Target, a blue (type 1) copper domain-containing protein from Pseudomonadota: MTYPNTTRRHFQLTLIALPLALAATGVRAHGEQHGKASAAVVKEQKPWGIAGEPREAKRTVEIRMTDDMKLSPNHLEVREGETLRLRAVNKGKLMHEIVIGTTDELKTHADLMKKHPGMEHDEPYMAHVPPGRRGDIVWTFNRPGEFEFACLIAGHFEAGMRGTIRVKPKA

Starting minibinder: DDEKDLLGMLRWAEVMMDFYADPDEAEEVKKYVLRNAKIVLGKKEFKKFKKEFKKILKEEEKKMRRKRRRR

Folding the sequences together gives this model.
Amino acid sequence: MTYPNTTRRHFQLTLIALPLALAATGVRAHGEQHGKASAAVVKEQKPWGIAGEPREAKRTVEIRMTDDMKLSPNHLEVREGETLRLRAVNKGKLMHEIVIGTTDELKTHADLMKKHPGMEHDEPYMAHVPPGRRGDIVWTFNRPGEFEFACLIAGHFEAGMRGTIRVKPKA
Amino acid sequence: DDEKDLLGMLRWAEVMMDFYADPDEAEEVKKYVLRNAKIVLGKKEFKKFKKEFKKILKEEEKKMRRKRRRR
């Protein structure tokens, strides 16, 4: 990349341009079903768990996100092995998100987004939620410990838009 | 409510100036803060926000002057 450093220090990641790469030809013609099975989707084990299947989630926890930089509830109790549906509901007028991780991983993630604001990607442990919308994270907490969930949009985490997760070991 | 949002946006604005507004970025961060506050707050609350934000900016300037004088 030969991108000049004059655009360094930018953190303008709030304007999400919708990609419009449509070859509107209705071309689902042939090579349709094959790729799904052969291109295995590998779930990655994280220190805070692994992606879950929607049918495995036995409970849904709604997390309300507001422009005063609060998540409510801001503490979750989970049992090791439990799959949860975290339903992020944006009650504000700003873009917000939920990202699950360890404290250190969330700080690292925030620093990367500061340096590379256009590089945000969707991961199974994230939900990016526009104003007035909702998004789900279906996550299996198969590691006991203390974890966090937070909004990592510039300044939101530091202003207190975060919560804690305790994953209790199996009895 | 309107008062919660005002206080939250001011807390956030202070964080933005403290952690994100290096000298090279200060004008862009200021613009970004004002834009977001205008989105969140009604006209009356945004007017209050701007008044309080000026105080935040003055404190940041004092901090920068003190750091430079030591150099």

The target site combines loops (Asp67, Asp68, Lys93, Leu94, Ile153 to Gly155), strand residues (Met69, Lys70) and helical residues (Met113, Lys114, His156, Glu158, Ala159). The binder meets it with two helices. All structures and outcomes here are predictions, with no affinity measured.

Each trial mutates the template, the best binder so far. Mutated residues are the binder's, and their contact partners are the target's.

## Trial 1

Phenylalanine goes in place of Met16, glutamate in place of Tyr20, aspartate in place of Glu25 and isoleucine in place of Tyr32. Met16 touches Ala154, while Tyr20 packs against Lys114, Ala154, Gly155 and Glu158, hydrogen-bonding to the last two. Tyr32 grazes Ile153, and Glu25 has no steady partner.

The set is predicted to destabilize the complex greatly, leaving no reliable pose. Exchanging a ring for a negative charge near the target's Glu158 is one plausible cause.

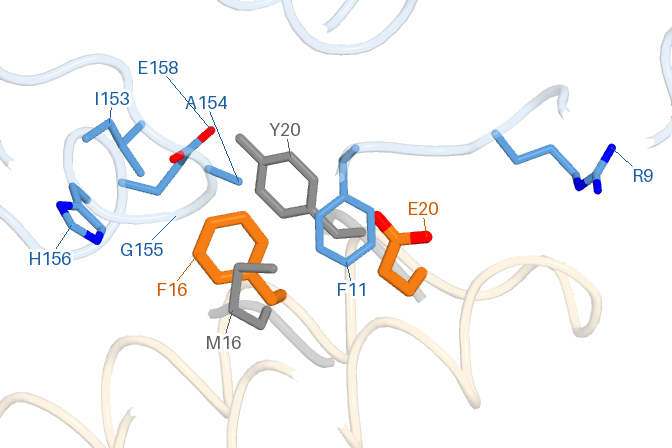
Glu20 and Phe16 overlaid on the template pose near target Ala154 and Glu158, with old side chains gray, new ones orange and target residues blue. These views use one predicted model apiece and draw its polar contacts as dashes; some don't hold up in repeat predictions, and the text doesn't count them.

## Trial 2

We put leucine in place of Lys4, which forms a salt bridge with Asp68, and tyrosine in place of Val40, which rests against Asp67 and Leu94.

A much weaker binder is expected, and its placement is uncertain. Leucine cannot pair with an acid, and tyrosine may be too bulky.

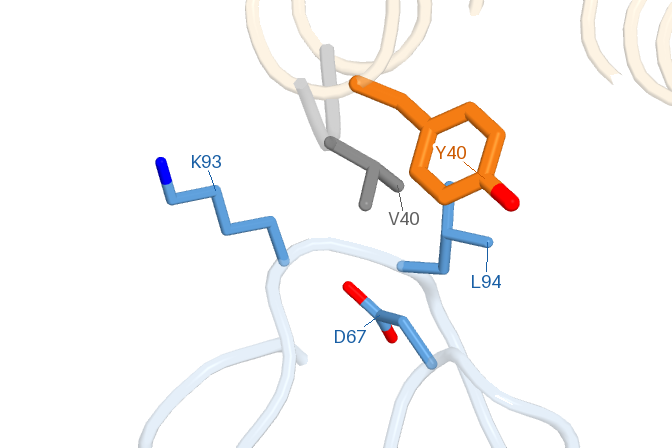
Tyrosine in place of Val40, near target Asp67, Lys93 and Leu94.

## Trial 3

Histidine goes in place of Asp5, which skims Asp67 and Asp68, and glycine in place of Val29, which lacks a regular partner.

These mutations are predicted to destabilize the complex sharply. His5 packs against both aspartates, but the binder shifts and Tyr20 loses the target's Lys114. Gly29, still without contacts, may loosen the second helix.

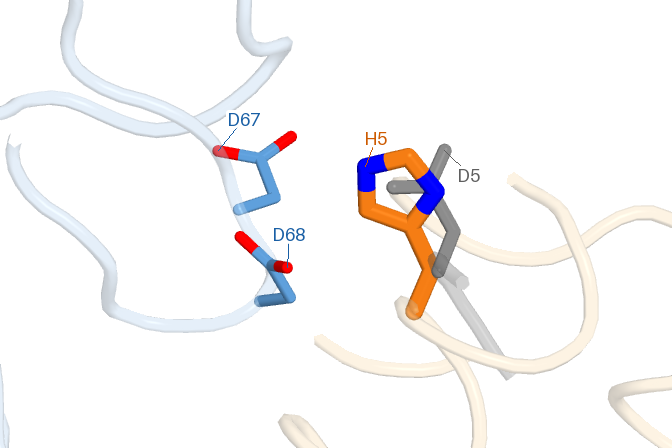
Histidine in place of Asp5, beside target Asp67 and Asp68.

## Trial 4

This variant has tryptophan in place of Met9 and tyrosine in place of Trp12. Met9 touches Leu94. Trp12 lies against Met69, Gly155 and His156 and hydrogen-bonds to the Ala154 backbone.

It is expected to be a far weaker binder, with no dependable pose. Tyrosine probably cannot reproduce the indole's fit, and Trp9 may add crowding.

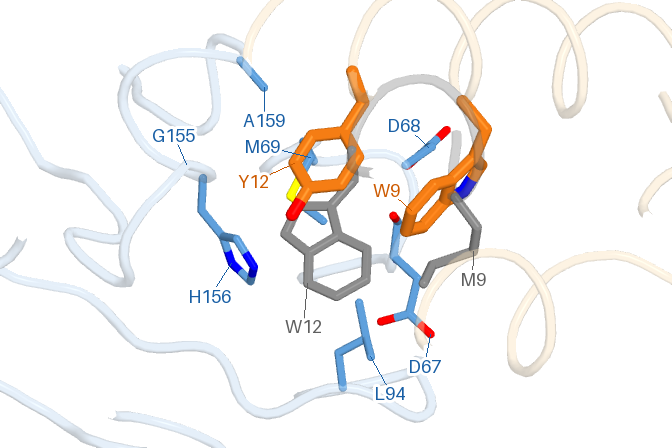
Tyr12 and Trp9 with target Met69, Leu94, Gly155 and His156.

## Trial 5

We try histidine in place of Lys4, glycine in place of Met9, asparagine in place of Tyr20 and isoleucine in place of Glu25. The first three contact Asp68, Leu94 and the patch around Gly155, respectively.

Severe destabilization is predicted, and no clear pose emerges. Altering three contacts at once probably removes too much support.

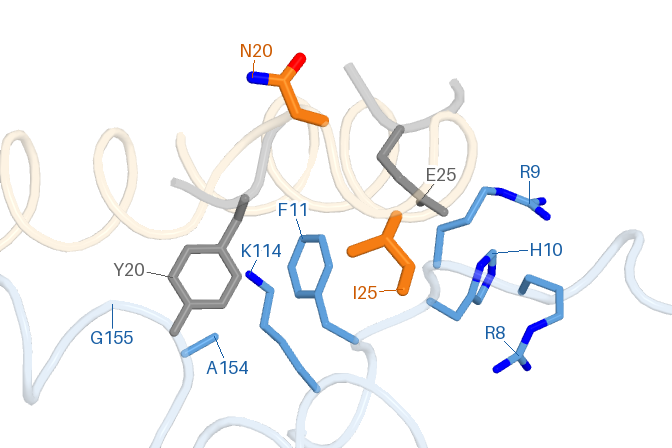
Asn20 and Ile25 overlaid on the template pose, with target Lys114, Ala154 and Gly155.

## Trial 6

Phenylalanine goes in place of Tyr20 and asparagine in place of Glu25, a loop residue without steady contacts. Tyr20 both packs and hydrogen-bonds, reaching Glu158 and the Gly155 backbone.

The pair is predicted to stabilize the complex and enters the template. Phe20 keeps all four packing partners without the hydrogen bonds, suggesting that the ring matters more than the hydroxyl. Asn25 gains no contact, although an indirect contribution remains possible.

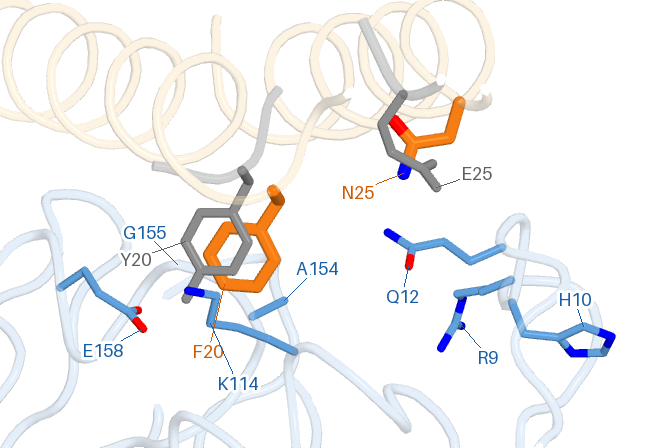
Phe20 and Asn25 with target Lys114, Ala154, Gly155 and Glu158.

## Trial 7

We place threonine in place of Val29, which makes no lasting contact, and isoleucine in place of Val40, which touches Asp67 and Leu94.

The expected result is a much weaker binder that cannot be placed reliably. Space at position 40 may be tight, or threonine may disturb helix packing. Contacts do not settle the question.

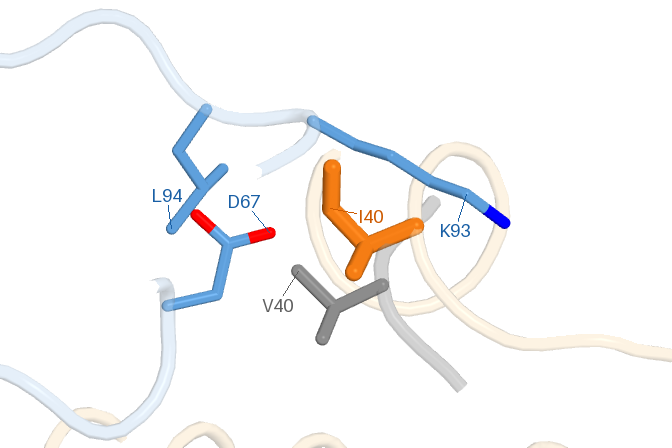
Isoleucine in place of Val40, near target Asp67, Lys93 and Leu94.

## Trial 8

Leucine goes in place of Lys4, now only brushing Asp68, and lysine in place of Arg11. Arg11 hydrogen-bonds to the backbones of Asp68 and Ala159, close to the like-charged Lys70.

Together they are predicted to destabilize the complex strongly. Leu4 still brushes Asp68, but Lys11 holds only Ala159. The pose moves, and the binder's Ile39 loses Leu94. Arginine's branched tip probably bridges two backbone sites better than a single amine can.

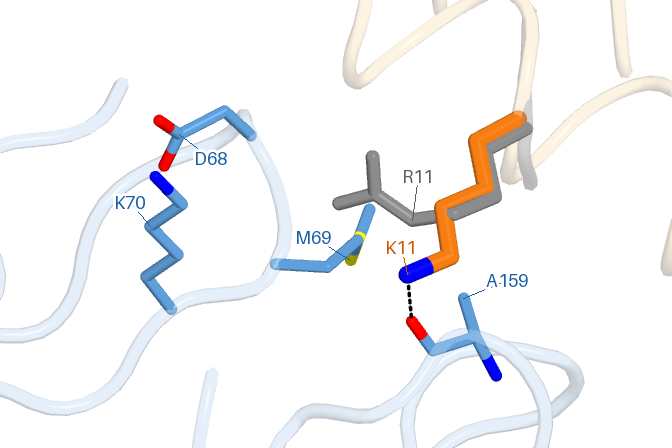
Lysine in place of Arg11, with target Asp68, Lys70 and Ala159.

## Trial 9

Here we have alanine in place of Glu28, which has no consistent partner, and aspartate in place of Asn36, which lies against Leu94.

A far weaker binder is expected, with an unresolved pose. A charge pressed against leucine may be costly to strip of water.

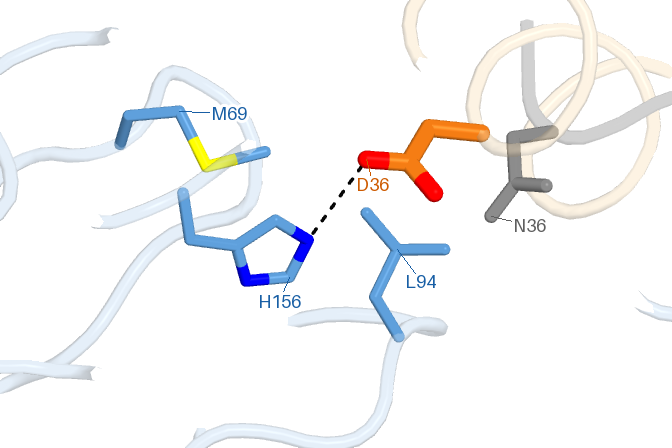
Aspartate in place of Asn36, near target Met69, Leu94 and His156.

## Trial 10

Asparagine goes in place of Met9, tryptophan in place of Phe19, serine in place of Phe20 and tyrosine in place of Glu28. Met9 touches Leu94, Phe19 grazes Lys114, Phe20 covers the Gly155 patch, and Glu28 has no steady contact.

The prediction is major destabilization, without a trustworthy pose. Small polar residues at 9 and 20 likely sacrifice hydrophobic packing.

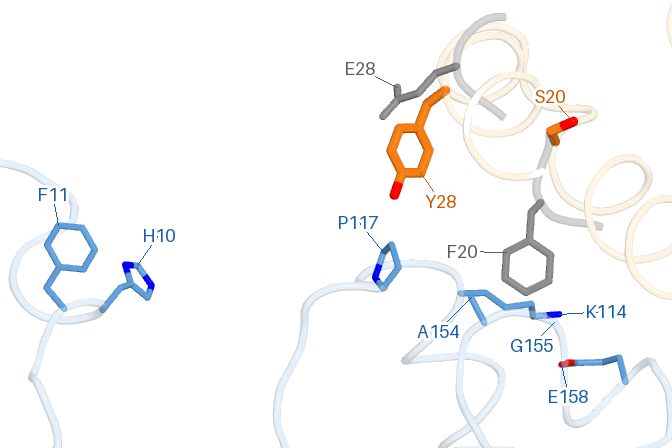
Ser20 and Tyr28 with target Lys114, Ala154, Gly155 and Glu158.

## Trial 11

We try tyrosine in place of Lys4, in slight contact with Asp68, and methionine in place of Phe20, which packs from Lys114 across to Glu158.

This is expected to be a much weaker binder. Tyr4 only skims Asp68, and Met20 makes no steady contact. The binder's Phe19 picks up Lys114 and Ala154, and Trp12 gains Ala159, apparently without compensating. Hydrophobicity alone seems insufficient at position 20.

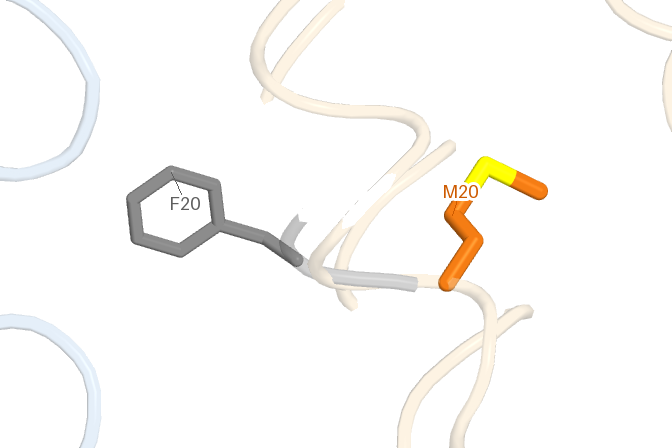
Methionine in place of Phe20, with the old binder overlaid on the new pose and no target residue near enough to draw.

## Trial 12

Tryptophan goes in place of both Lys4 and Val40, histidine in place of Gly8 and valine in place of Met16. Lys4 and Gly8 graze Asp68, Gly8 also Met69. Met16 touches Ala154, and Val40 meets Asp67 and Leu94.

The combination is predicted to destabilize the complex heavily, and no convincing pose remains. Three added rings may crowd the target loop containing Asp67.

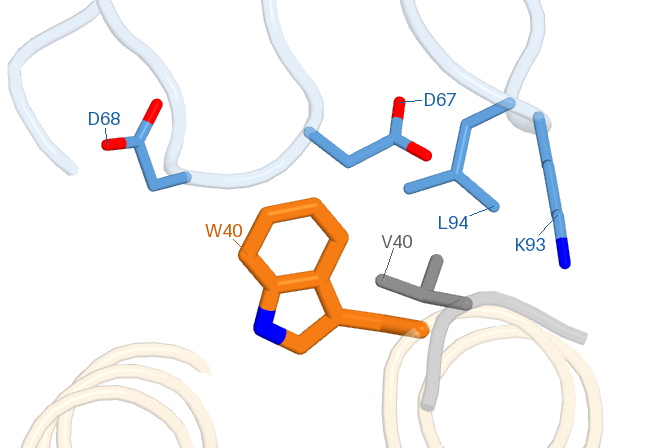
Tryptophan in place of Val40, near target Asp67, Asp68, Lys93 and Leu94.

## Trial 13

We put histidine in place of Arg11, alanine in place of Trp12, glutamine in place of Glu28 and proline in place of Ile39. Arg11 and Trp12 hydrogen-bond to target backbone, Ile39 packs against Lys93 and Leu94, and Glu28 lacks a partner.

A far weaker binder is expected, with no settled placement. Two central side chains are lost, and proline probably distorts the second helix.

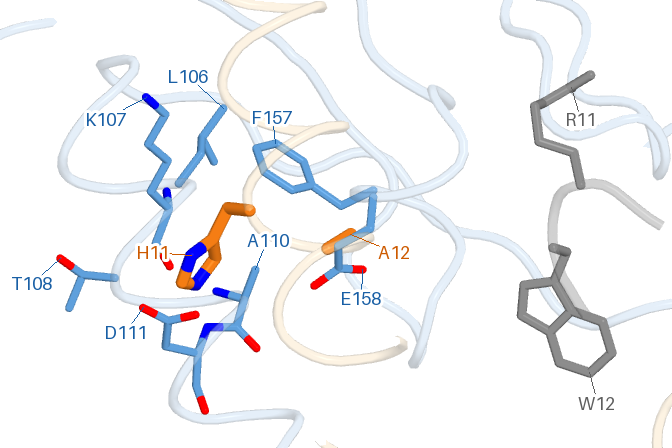
Ala12 and His11 overlaid on the template pose, with target Asp111, Phe157 and Glu158.

## Trial 14

Tyrosine goes in place of Phe20, phenylalanine in place of Tyr32, glycine in place of Asn36 and lysine in place of Val40. Phe20 covers the Gly155 patch, Asn36 and Val40 both touch Leu94, and Tyr32 now has no steady contact.

These mutations are predicted to destabilize the complex greatly, leaving the pose uncertain. The starting design accommodates Tyr20, so the second-helix changes are likelier causes.

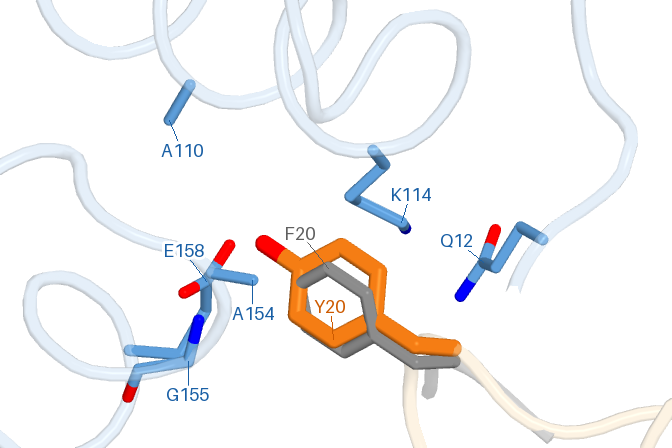
Tyrosine in place of Phe20, overlaid on the template pose near target Lys114, Gly155 and Glu158.

## Trial 15

Asparagine goes in place of Asp5, serine in place of Leu7, leucine in place of Met9 and glutamine in place of Phe19. Asp5 sits near the like-charged Asp68, Leu7 has no regular partner, Met9 touches Leu94, and Phe19 grazes Lys114.

The variant is expected to be a stronger binder and becomes the template. Asn5 packs against Asp67 and hydrogen-bonds to the Asp68 backbone, while Gln19 packs and hydrogen-bonds with Lys114. Leu9 only brushes Asp67, Met69 and Leu94, and Ser7 gains no contact. Relieved repulsion and new hydrogen bonds plausibly explain the gain, though no mutation is isolated.

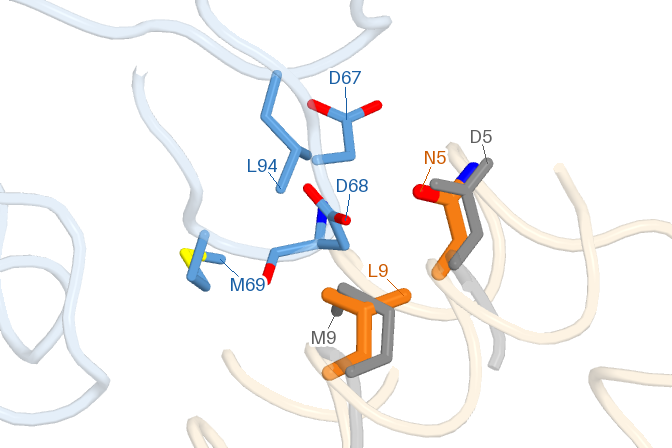
Leu9 and Asn5 with target Asp67, Asp68, Met69 and Leu94.

## What the target wants

The best design combines the mutations of trials 6 and 15: DDEKNLSGLLRWAEVMMDQFADPDNAEEVKKYVLRNAKIVLGKKEFKKFKKEFKKILKEEEKKMRRKRRRR

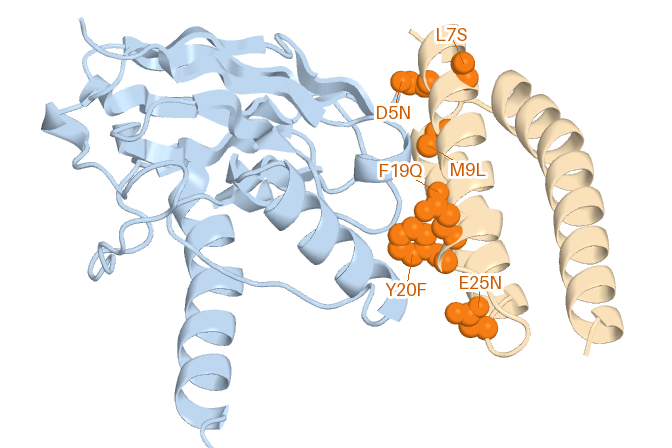
The final complex, with the target pale blue, the binder pale orange and side chains that differ from the start as orange spheres.

The predictions favor a first helix centered on Arg11, bridging two target backbone sites, and Trp12, lying against Met69, Gly155 and His156. The binder's Val15 and Met16 extend the packing, and a ring at position 20 covers the patch from the target's Lys114 to Glu158. Neutral amides at binder positions 5 and 19 appear to suit the charged edges. On the second helix, Asn36, Ile39 and a compact Val40 gather around the target's Leu94.

The predictions discourage losing the ring at 20, replacing Arg11 or Trp12, enlarging Val40, putting acids at 5, 20 or 36, and introducing glycine or proline into these helices. Because every trial combines mutations, each of these preferences remains an inference.